# Reshaping a nanobody against a Nocardia DUF7668 protein

The surface this nanobody covers on its target, a DUF7668 domain-containing protein from Nocardia, is a stretch of strands bordered by helices and loops, where hydrophobic and charged side chains mingle.

Target sequence: MKSNMPGYGQFPVKDELQRPVAGVWRPVLQSVVRALACGDYQLIGEIDSVEPISDTVAAHIRGNIDSYGATLVELPDQTWETSCTMWRGGQSWLALVDLWTAEEGRSDLCLEVDICETDVGFRFEIHMVYTP

Starting nanobody: QVQLVESGGGLVRTGGSLRLSCAASGSIPPGSFMKWYRQAPGLQREWIATIDNGGEPFYASSVEGRFTGSRENEETVYLYLNNLEPEDTAVYYCEVTDRRRRKIYWGQGTQVTVSS

Computed backbone of the complex, before any changes:
């Protein structure tokens, strides 16, 4: 969804509405999905601003992608047309990022990320990959 | 409309254990996962666990190995807090995300205080 309004799409919004994923978050989310698409479910390559992924979360992500049975790919720009963000109160948001596969294009898989504003930017915590 | 009520908080000594409960009133949307967060004084809310519809728990690194989540039924989940330390002192919240409608519901929280 394109917007010509200043500030739309680039920075997160604190309100009760469902919003697009903020532009400032997209490079980090793209890096996360690139790592997952390469089979790095624990983010061993480390991504700046992203919390370590626990063993149970990594196992959950691997299991859900494996049982889904398609090949995860890097996020195309089209994902931002359907992915969304919801403010949780305070300085945190939940981002729901639609994942893509080589076989389908847009898949039923969704990446769920908790994002928190800090003094120096944002911190990202990967919760799960799942099908709704 | 979903309402969430946490309970089971209290004062315990270091090394102690508690069981927290989260009960939903109203219809939980299909496909919803129930989550636990906590907020210590002066800090932002911290995600600690998710329990999926099948009852499988997933944990943040900070609590993995000490906390255990479980699901009793579609409306009730537990969080077992073991080997508690003063750093675990916080208000503990239950959260449900309706992924189809993309909406978040929060409980009011239950206080856990760990004394030395």
């Amino acid at each position: 969804m394109k917007s010509n309004m200043p500030g739309y799409g680039q920075f997160p919004v604190k309100d009760e509405l469902q919003r697009p994923v903020a532009g400032v978050w997209r490079p980090v989310l793209q890096s996360v999905v690139r790592a997952l698409a390469c089979g790095d479910y624990q983010l061993i390559g480390e991504i700046d601003s992203v919390e370590p992924i626990s063993d149970t979360v990594a196992a959950h992500i691997r299991g859900n992608i494996d049982s889904y049975g398609a090949t995860l790919v890097e996020l195309p720009d089209q994902t931002w047309e359907t992915s969304c963000t919801m403010w949780r109160g305070g300085q945190s948001w939940l981002a729901l990022v639609d994942l893509w596969t080589a076989e389908e294009g847009r898949s039923d898989l969704c990446l769920e990320v908790d994002i928190c504003e800090t003094d120096v930017g944002f911190r990202f915590e990967i919760h799960m990959v799942y099908t709704p | 409309q979903v309402q969430l009520v946490e309970s089971g908080g209290g004062l315990v000594r270091t090394g102690g254990s508690l069981r927290l409960s989260c009960a939903a009133s109203g219809s939980i949307p299909p496909g919803s996962f129930m989550k636990w967060y906590r907020q210590a004084p002066g800090l932002q809310r911290e995600w600690i666990a998710t329990i999926d519809n099948g009852g499988e728990p997933f944990y943040a690194s900070s609590v993995e190995g000490r906390f255990t989540g479980s699901r009793e039924n579609e409306e009730t989940v537990y969080l077992y807090l073991n080997n508690l330390e003063p750093e675990d002192t916080a208000v503990y919240y239950c959260e449900v995300t309706d992924r189809r409608r993309r909406k978040i519901y929060w409980g009011q929280g239950t206080q856990v205080t760990v004394s030395s």

Every structure and outcome here is computed, not measured. Residues are numbered sequentially along each chain, not by an antibody scheme. Each mutant is made from, and compared with, the incumbent: the best design so far.

## D52->L

The binder's D52, in CDR2, has no steady target contact. With D52->L, predicted association deteriorates sharply. No reliable complex emerges, and the contacts do not explain why. The starting design remains the incumbent.

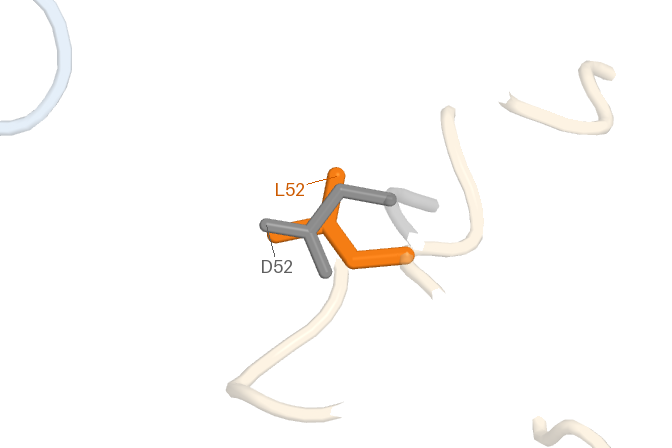
D52->L, with the old side chain gray and the new one orange; target residues, otherwise blue, are too distant to appear. The close-ups each come from a single predicted structure, whose polar contacts are dashed; a bond that most other predictions lack is treated as absent in the text.

## Y59->F, R99->I and R101->P

In CDR2, Y59 hydrogen-bonds through its backbone to target S54 and T56. In CDR3, R99 forms a salt bridge with target E112 and a hydrogen bond with Y130, while R101's backbone bonds to target Q18. Together, these replacements greatly lower predicted affinity and are dropped. The mutant cannot be placed with confidence, and no single replacement can be blamed.

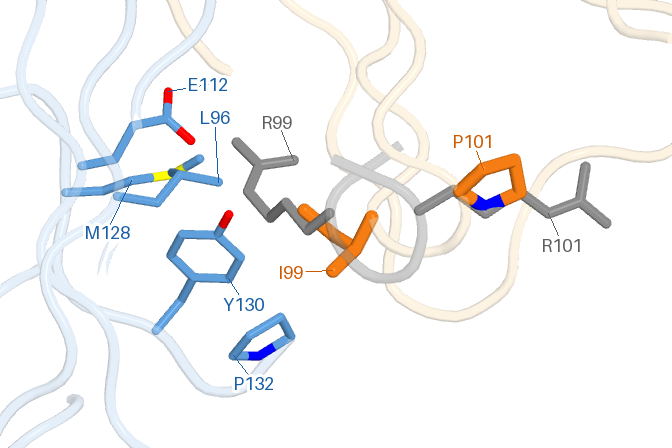
R99->I and R101->P beside target L96, E112, M128, Y130 and P132.

## R99->L

Here only R99, the partner of target E112 and Y130, changes. Modelled engagement persists about unchanged, so the incumbent stays. Leucine lies against target L96, Y130 and P132, while binder T97 loses target L94. New hydrophobic contact may roughly repay the lost polar bonds.

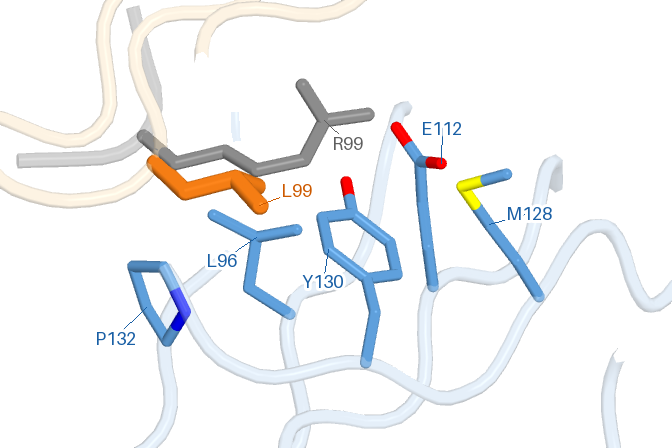
R99->L among target L96, E112, M128, Y130 and P132.

## T50->F

T50, in CDR2, rests against target M128. T50->F produces weaker predicted binding and is discarded. The binder's placement becomes uncertain; perhaps a phenyl ring is too bulky here.

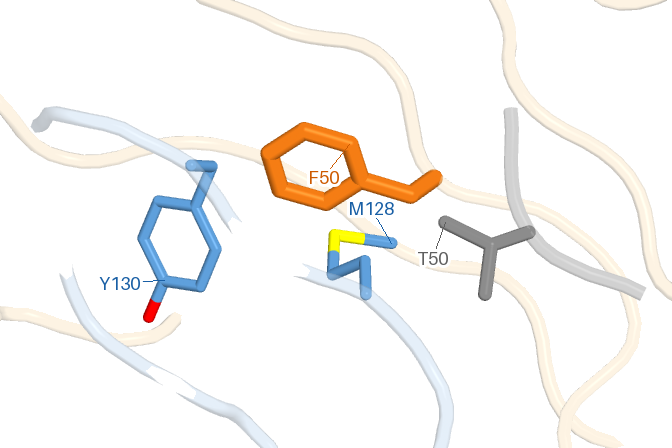
T50->F near target M128 and Y130.

## Y59->I, E95->N and R102->N

Y59 contacts target S54 and T56. In CDR3, E95 pairs with target R88, and R102 touches target Q18, T82, C84 and M86. The prediction is much weakened binding, and the incumbent stands. No dependable structure results. Losing the salt bridge could matter, but its effect is not isolated.

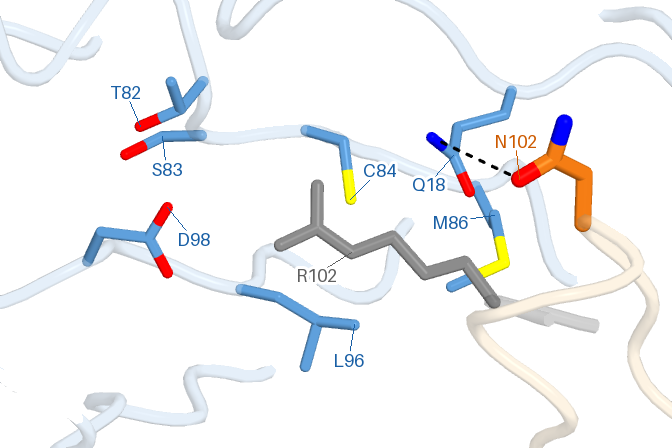
R102->N with nearby target residues, including Q18, T82, C84 and M86.

## Y59->R

Besides its backbone bonds, binder Y59 leans on target T56. With Y59->R, modelled association seems to hold, and tyrosine is retained. Arginine preserves the bonds to target S54 and T56, plausibly because they need no particular side chain. Elsewhere, binder E64 gains a bond to target D55's backbone, while binder Y37, T97 and W106 shed contacts.

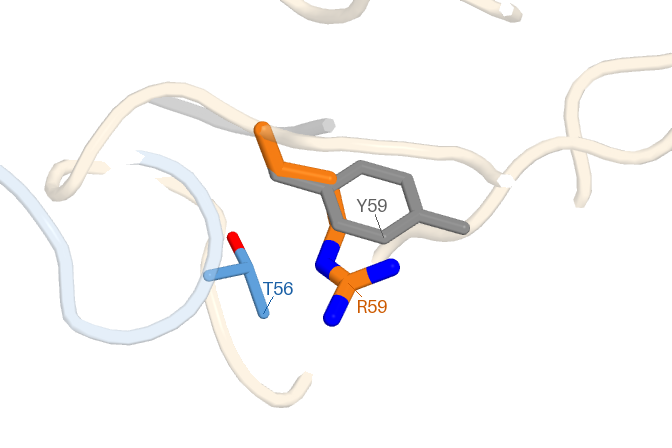
Y59->R beside target T56.

## N53->R, F58->G and T97->L

In CDR2, N53 has no steady partner and F58 covers target T56, V57 and H60; in CDR3, T97 touches target L94. Predicted affinity is raised, and this mutant becomes the incumbent.

R53 hydrogen-bonds to the backbone of target T131, G58 only grazes the helix, and L97 reaches both L94 and L96 of the target. Binder K35 gains a bond to target H127. These gains may outweigh the lost ring, but the credit belongs to the set.

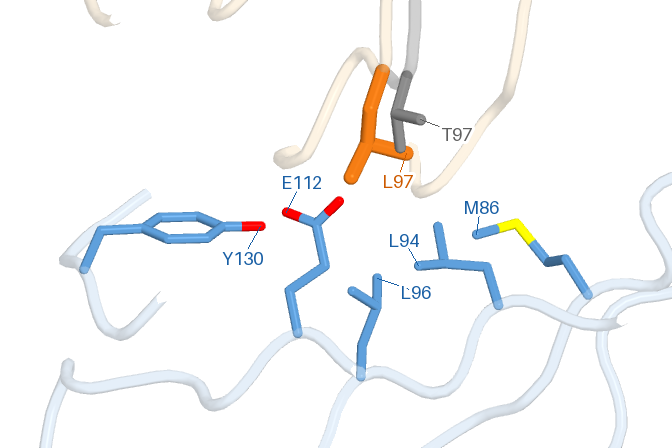
T97->L among target M86, L94, L96, E112 and Y130.

## P57->L

The backbone of P57, in CDR2, hydrogen-bonds to target H60. Computed engagement stays about level, so proline remains. Leucine merely brushes target T56 and H60, and binder F33 loses target M128. The backbone bond apparently contributes little.

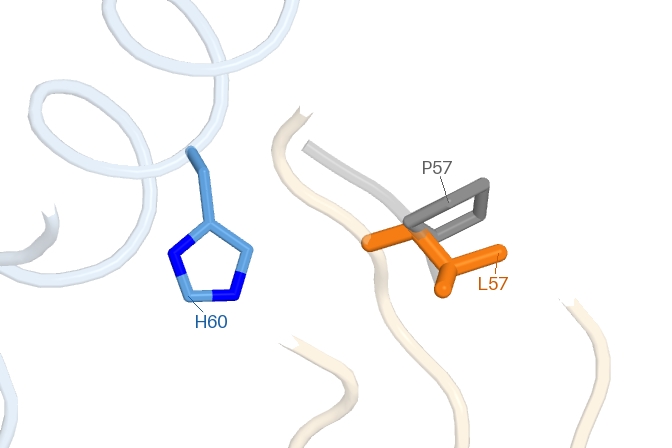
P57->L near target H60.

## R99->W

Binder R99 still bonds to target E112 and Y130. R99->W produces essentially unaltered predicted binding and is not adopted. Tryptophan settles against target P132 instead, apparently an even trade.

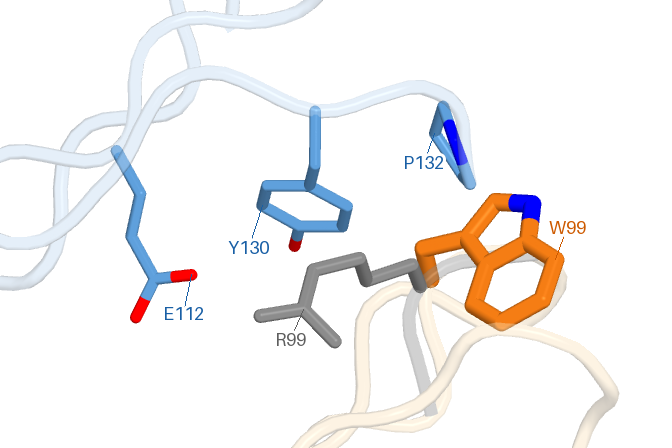
R99->W with target E112, Y130 and P132.

## D52->A, L97->I and R102->H

D52 now skims target H60, and L97 contacts target L94 and L96. R102 bonds to target Q18 and T82, lies along C84 and L96, and pairs with D98 near the like-charged R106. Binding is predicted to weaken, so the incumbent stays.

A52 meets target Y130, I97 touches target M86 and L94, and H102 keeps only target Q18. Losing arginine's reach and salt bridge is a plausible cause, though the other replacements may contribute.

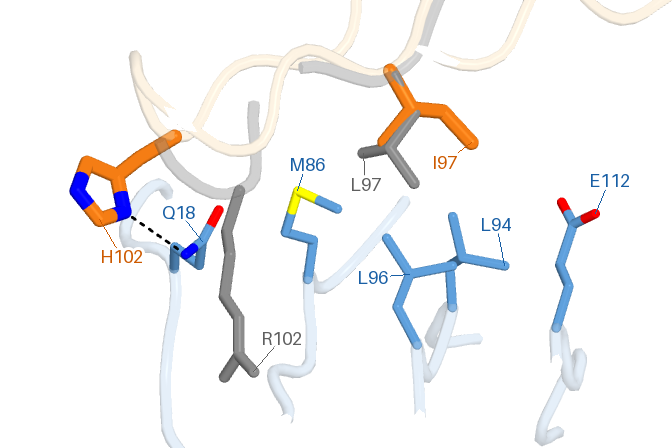
R102->H and L97->I, with the old binder laid onto the new pose, near target Q18, M86, L94, L96 and E112.

## R99->Q

This replacement removes the charge that pairs binder R99 with target E112. With R99->Q, predicted association seems to hold, leaving the incumbent in place. Glutamine lies against target Y130 and P132, suggesting that the salt bridge is dispensable.

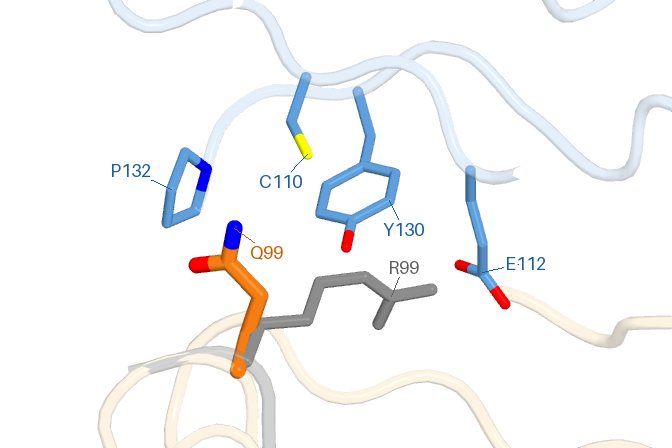
R99->Q among target C110, E112, Y130 and P132.

## R99->N

Consider a shorter amide in place of R99, which spans target E112 and Y130. Computed affinity is neither appreciably raised nor lowered, and arginine stays. Asparagine loses the salt bridge but still touches and hydrogen-bonds to target Y130, which may suffice.

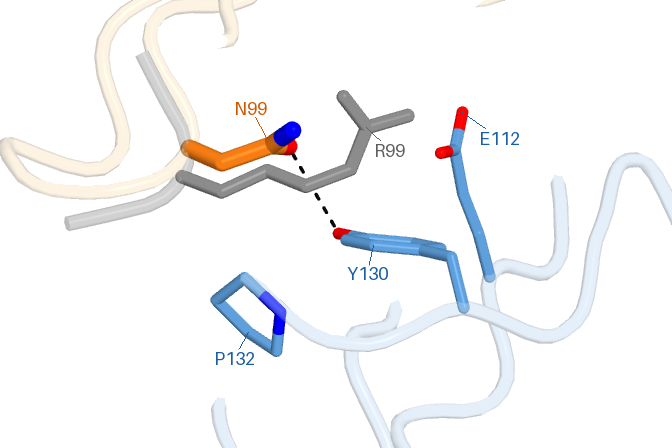
R99->N beside target E112, Y130 and P132.

## P57->I

Isoleucine replaces the proline whose backbone bonds to target H60. Modelled engagement persists much as before, and the incumbent is kept. I57 makes only glancing contact with target T56, while binder D52 picks up a bond to target H60, possibly compensating.

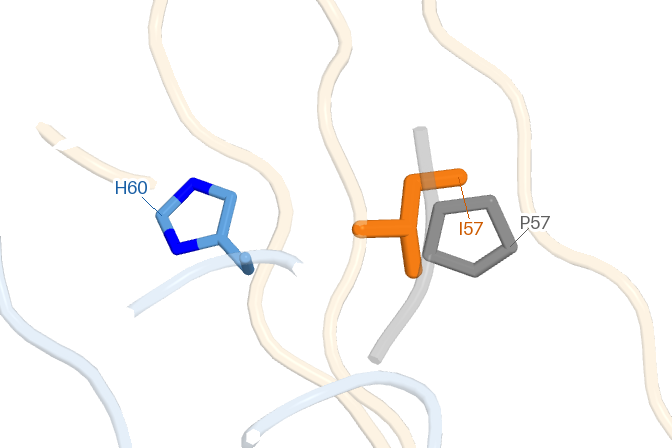
P57->I near target H60.

## R99->L on the current incumbent

Leucine again displaces the arginine bonded to target E112 and Y130, now alongside binder R53, G58 and L97. It produces far tighter predicted binding, making this mutant the incumbent.

L99 nestles among target L96, C110 and Y130. Binder T50 gains target Y130 and binder D52 engages target H60, although binder F33, L97 and I104 lose contacts. In the starting design, leucine touches target P132 rather than C110, so the intervening replacements probably let it sit better in this hydrophobic patch.

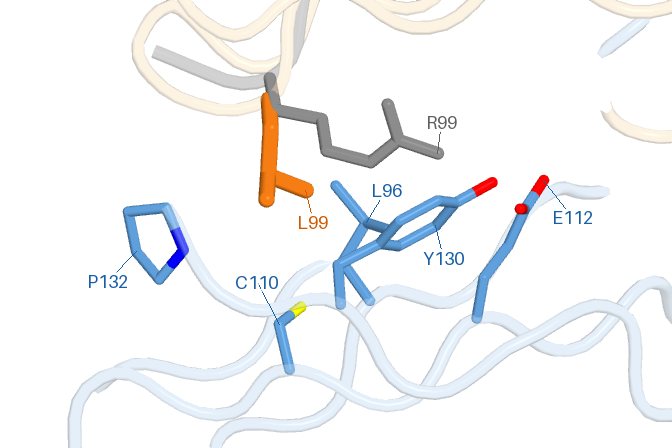
R99->L among target L96, C110, E112, Y130 and P132.

## E95->W

Binder E95 forms a salt bridge with target R88 but sits near the like-charged target E112. The computed outcome is weakened binding, so glutamate stays. The binder adopts a different pose, with tryptophan bonding to the backbone of target E16. Lost charge pairing, added bulk or both may unseat it.

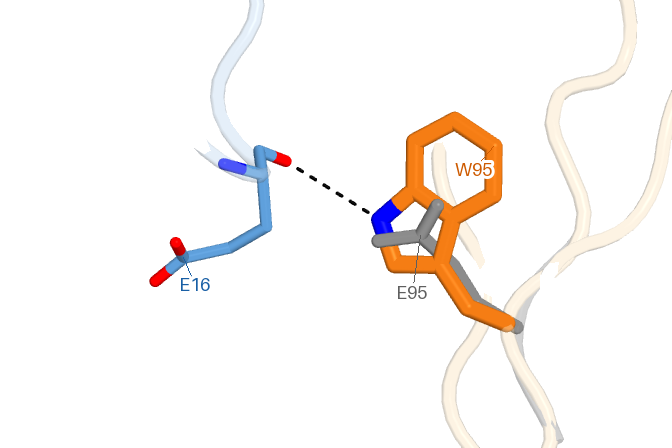
E95->W near target E16, with the old binder laid onto the new pose.

## D52->L on the current incumbent

Binder D52 now touches and hydrogen-bonds to target H60. With D52->L, predicted association improves, and the replacement is kept. Leucine contacts target H60 and M128, while binder E64 comes near the like-charged target D55. The same replacement fares badly in the starting design; the accumulated changes have probably brought this position close enough for a hydrophobic side chain to pay off.

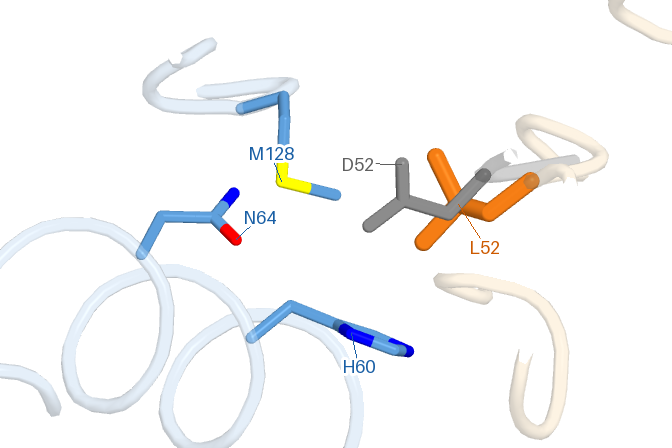
D52->L beside target H60, N64 and M128.

## The resulting design

The best design overall carries D52->L, N53->R, F58->G, T97->L and R99->L. It is predicted to bind far better than the start, with a confidently modelled interface.

Final nanobody: QVQLVESGGGLVRTGGSLRLSCAASGSIPPGSFMKWYRQAPGLQREWIATILRGGEPGYASSVEGRFTGSRENEETVYLYLNNLEPEDTAVYYCEVLDLRRRKIYWGQGTQVTVSS

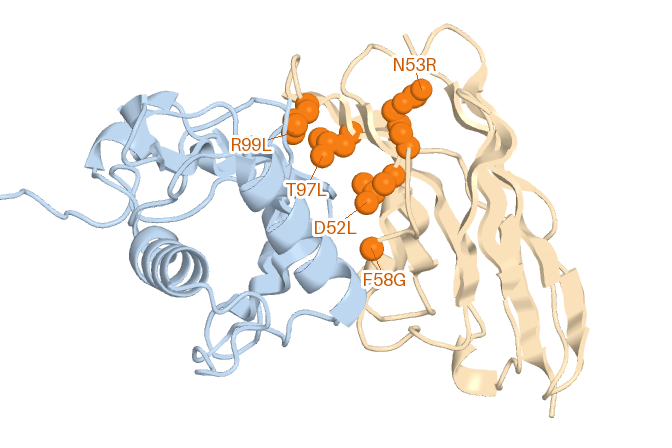
The final complex, with the target pale blue, the binder pale orange and side chains that differ from the start as orange spheres.

## What this target wants

The predictions favor leucine at binder positions 99 and 52, facing target L96, C110 and Y130 in the first case and H60 and M128 in the second. Both depend on context: L99 helps once R53, G58 and L97 are present as a set, and L52 helps in a design carrying all of those. Tryptophan, glutamine and asparagine at 99 bring no gain, nor do the single replacements at 57 and 59.

Around this hydrophobic center, the favored designs keep charged partners: binder E95 with target R88, binder K35 with target E112, and binder R102 with target D98. Binder Y59's backbone holds target S54 and T56. Framework residues Y37, Q44, W47, E64 and W106 also line the interface, though none is tested.

The predictions argue against bulky aromatics at binder positions 50 and 95 and, less certainly, against shortening R102, which changes only alongside other replacements.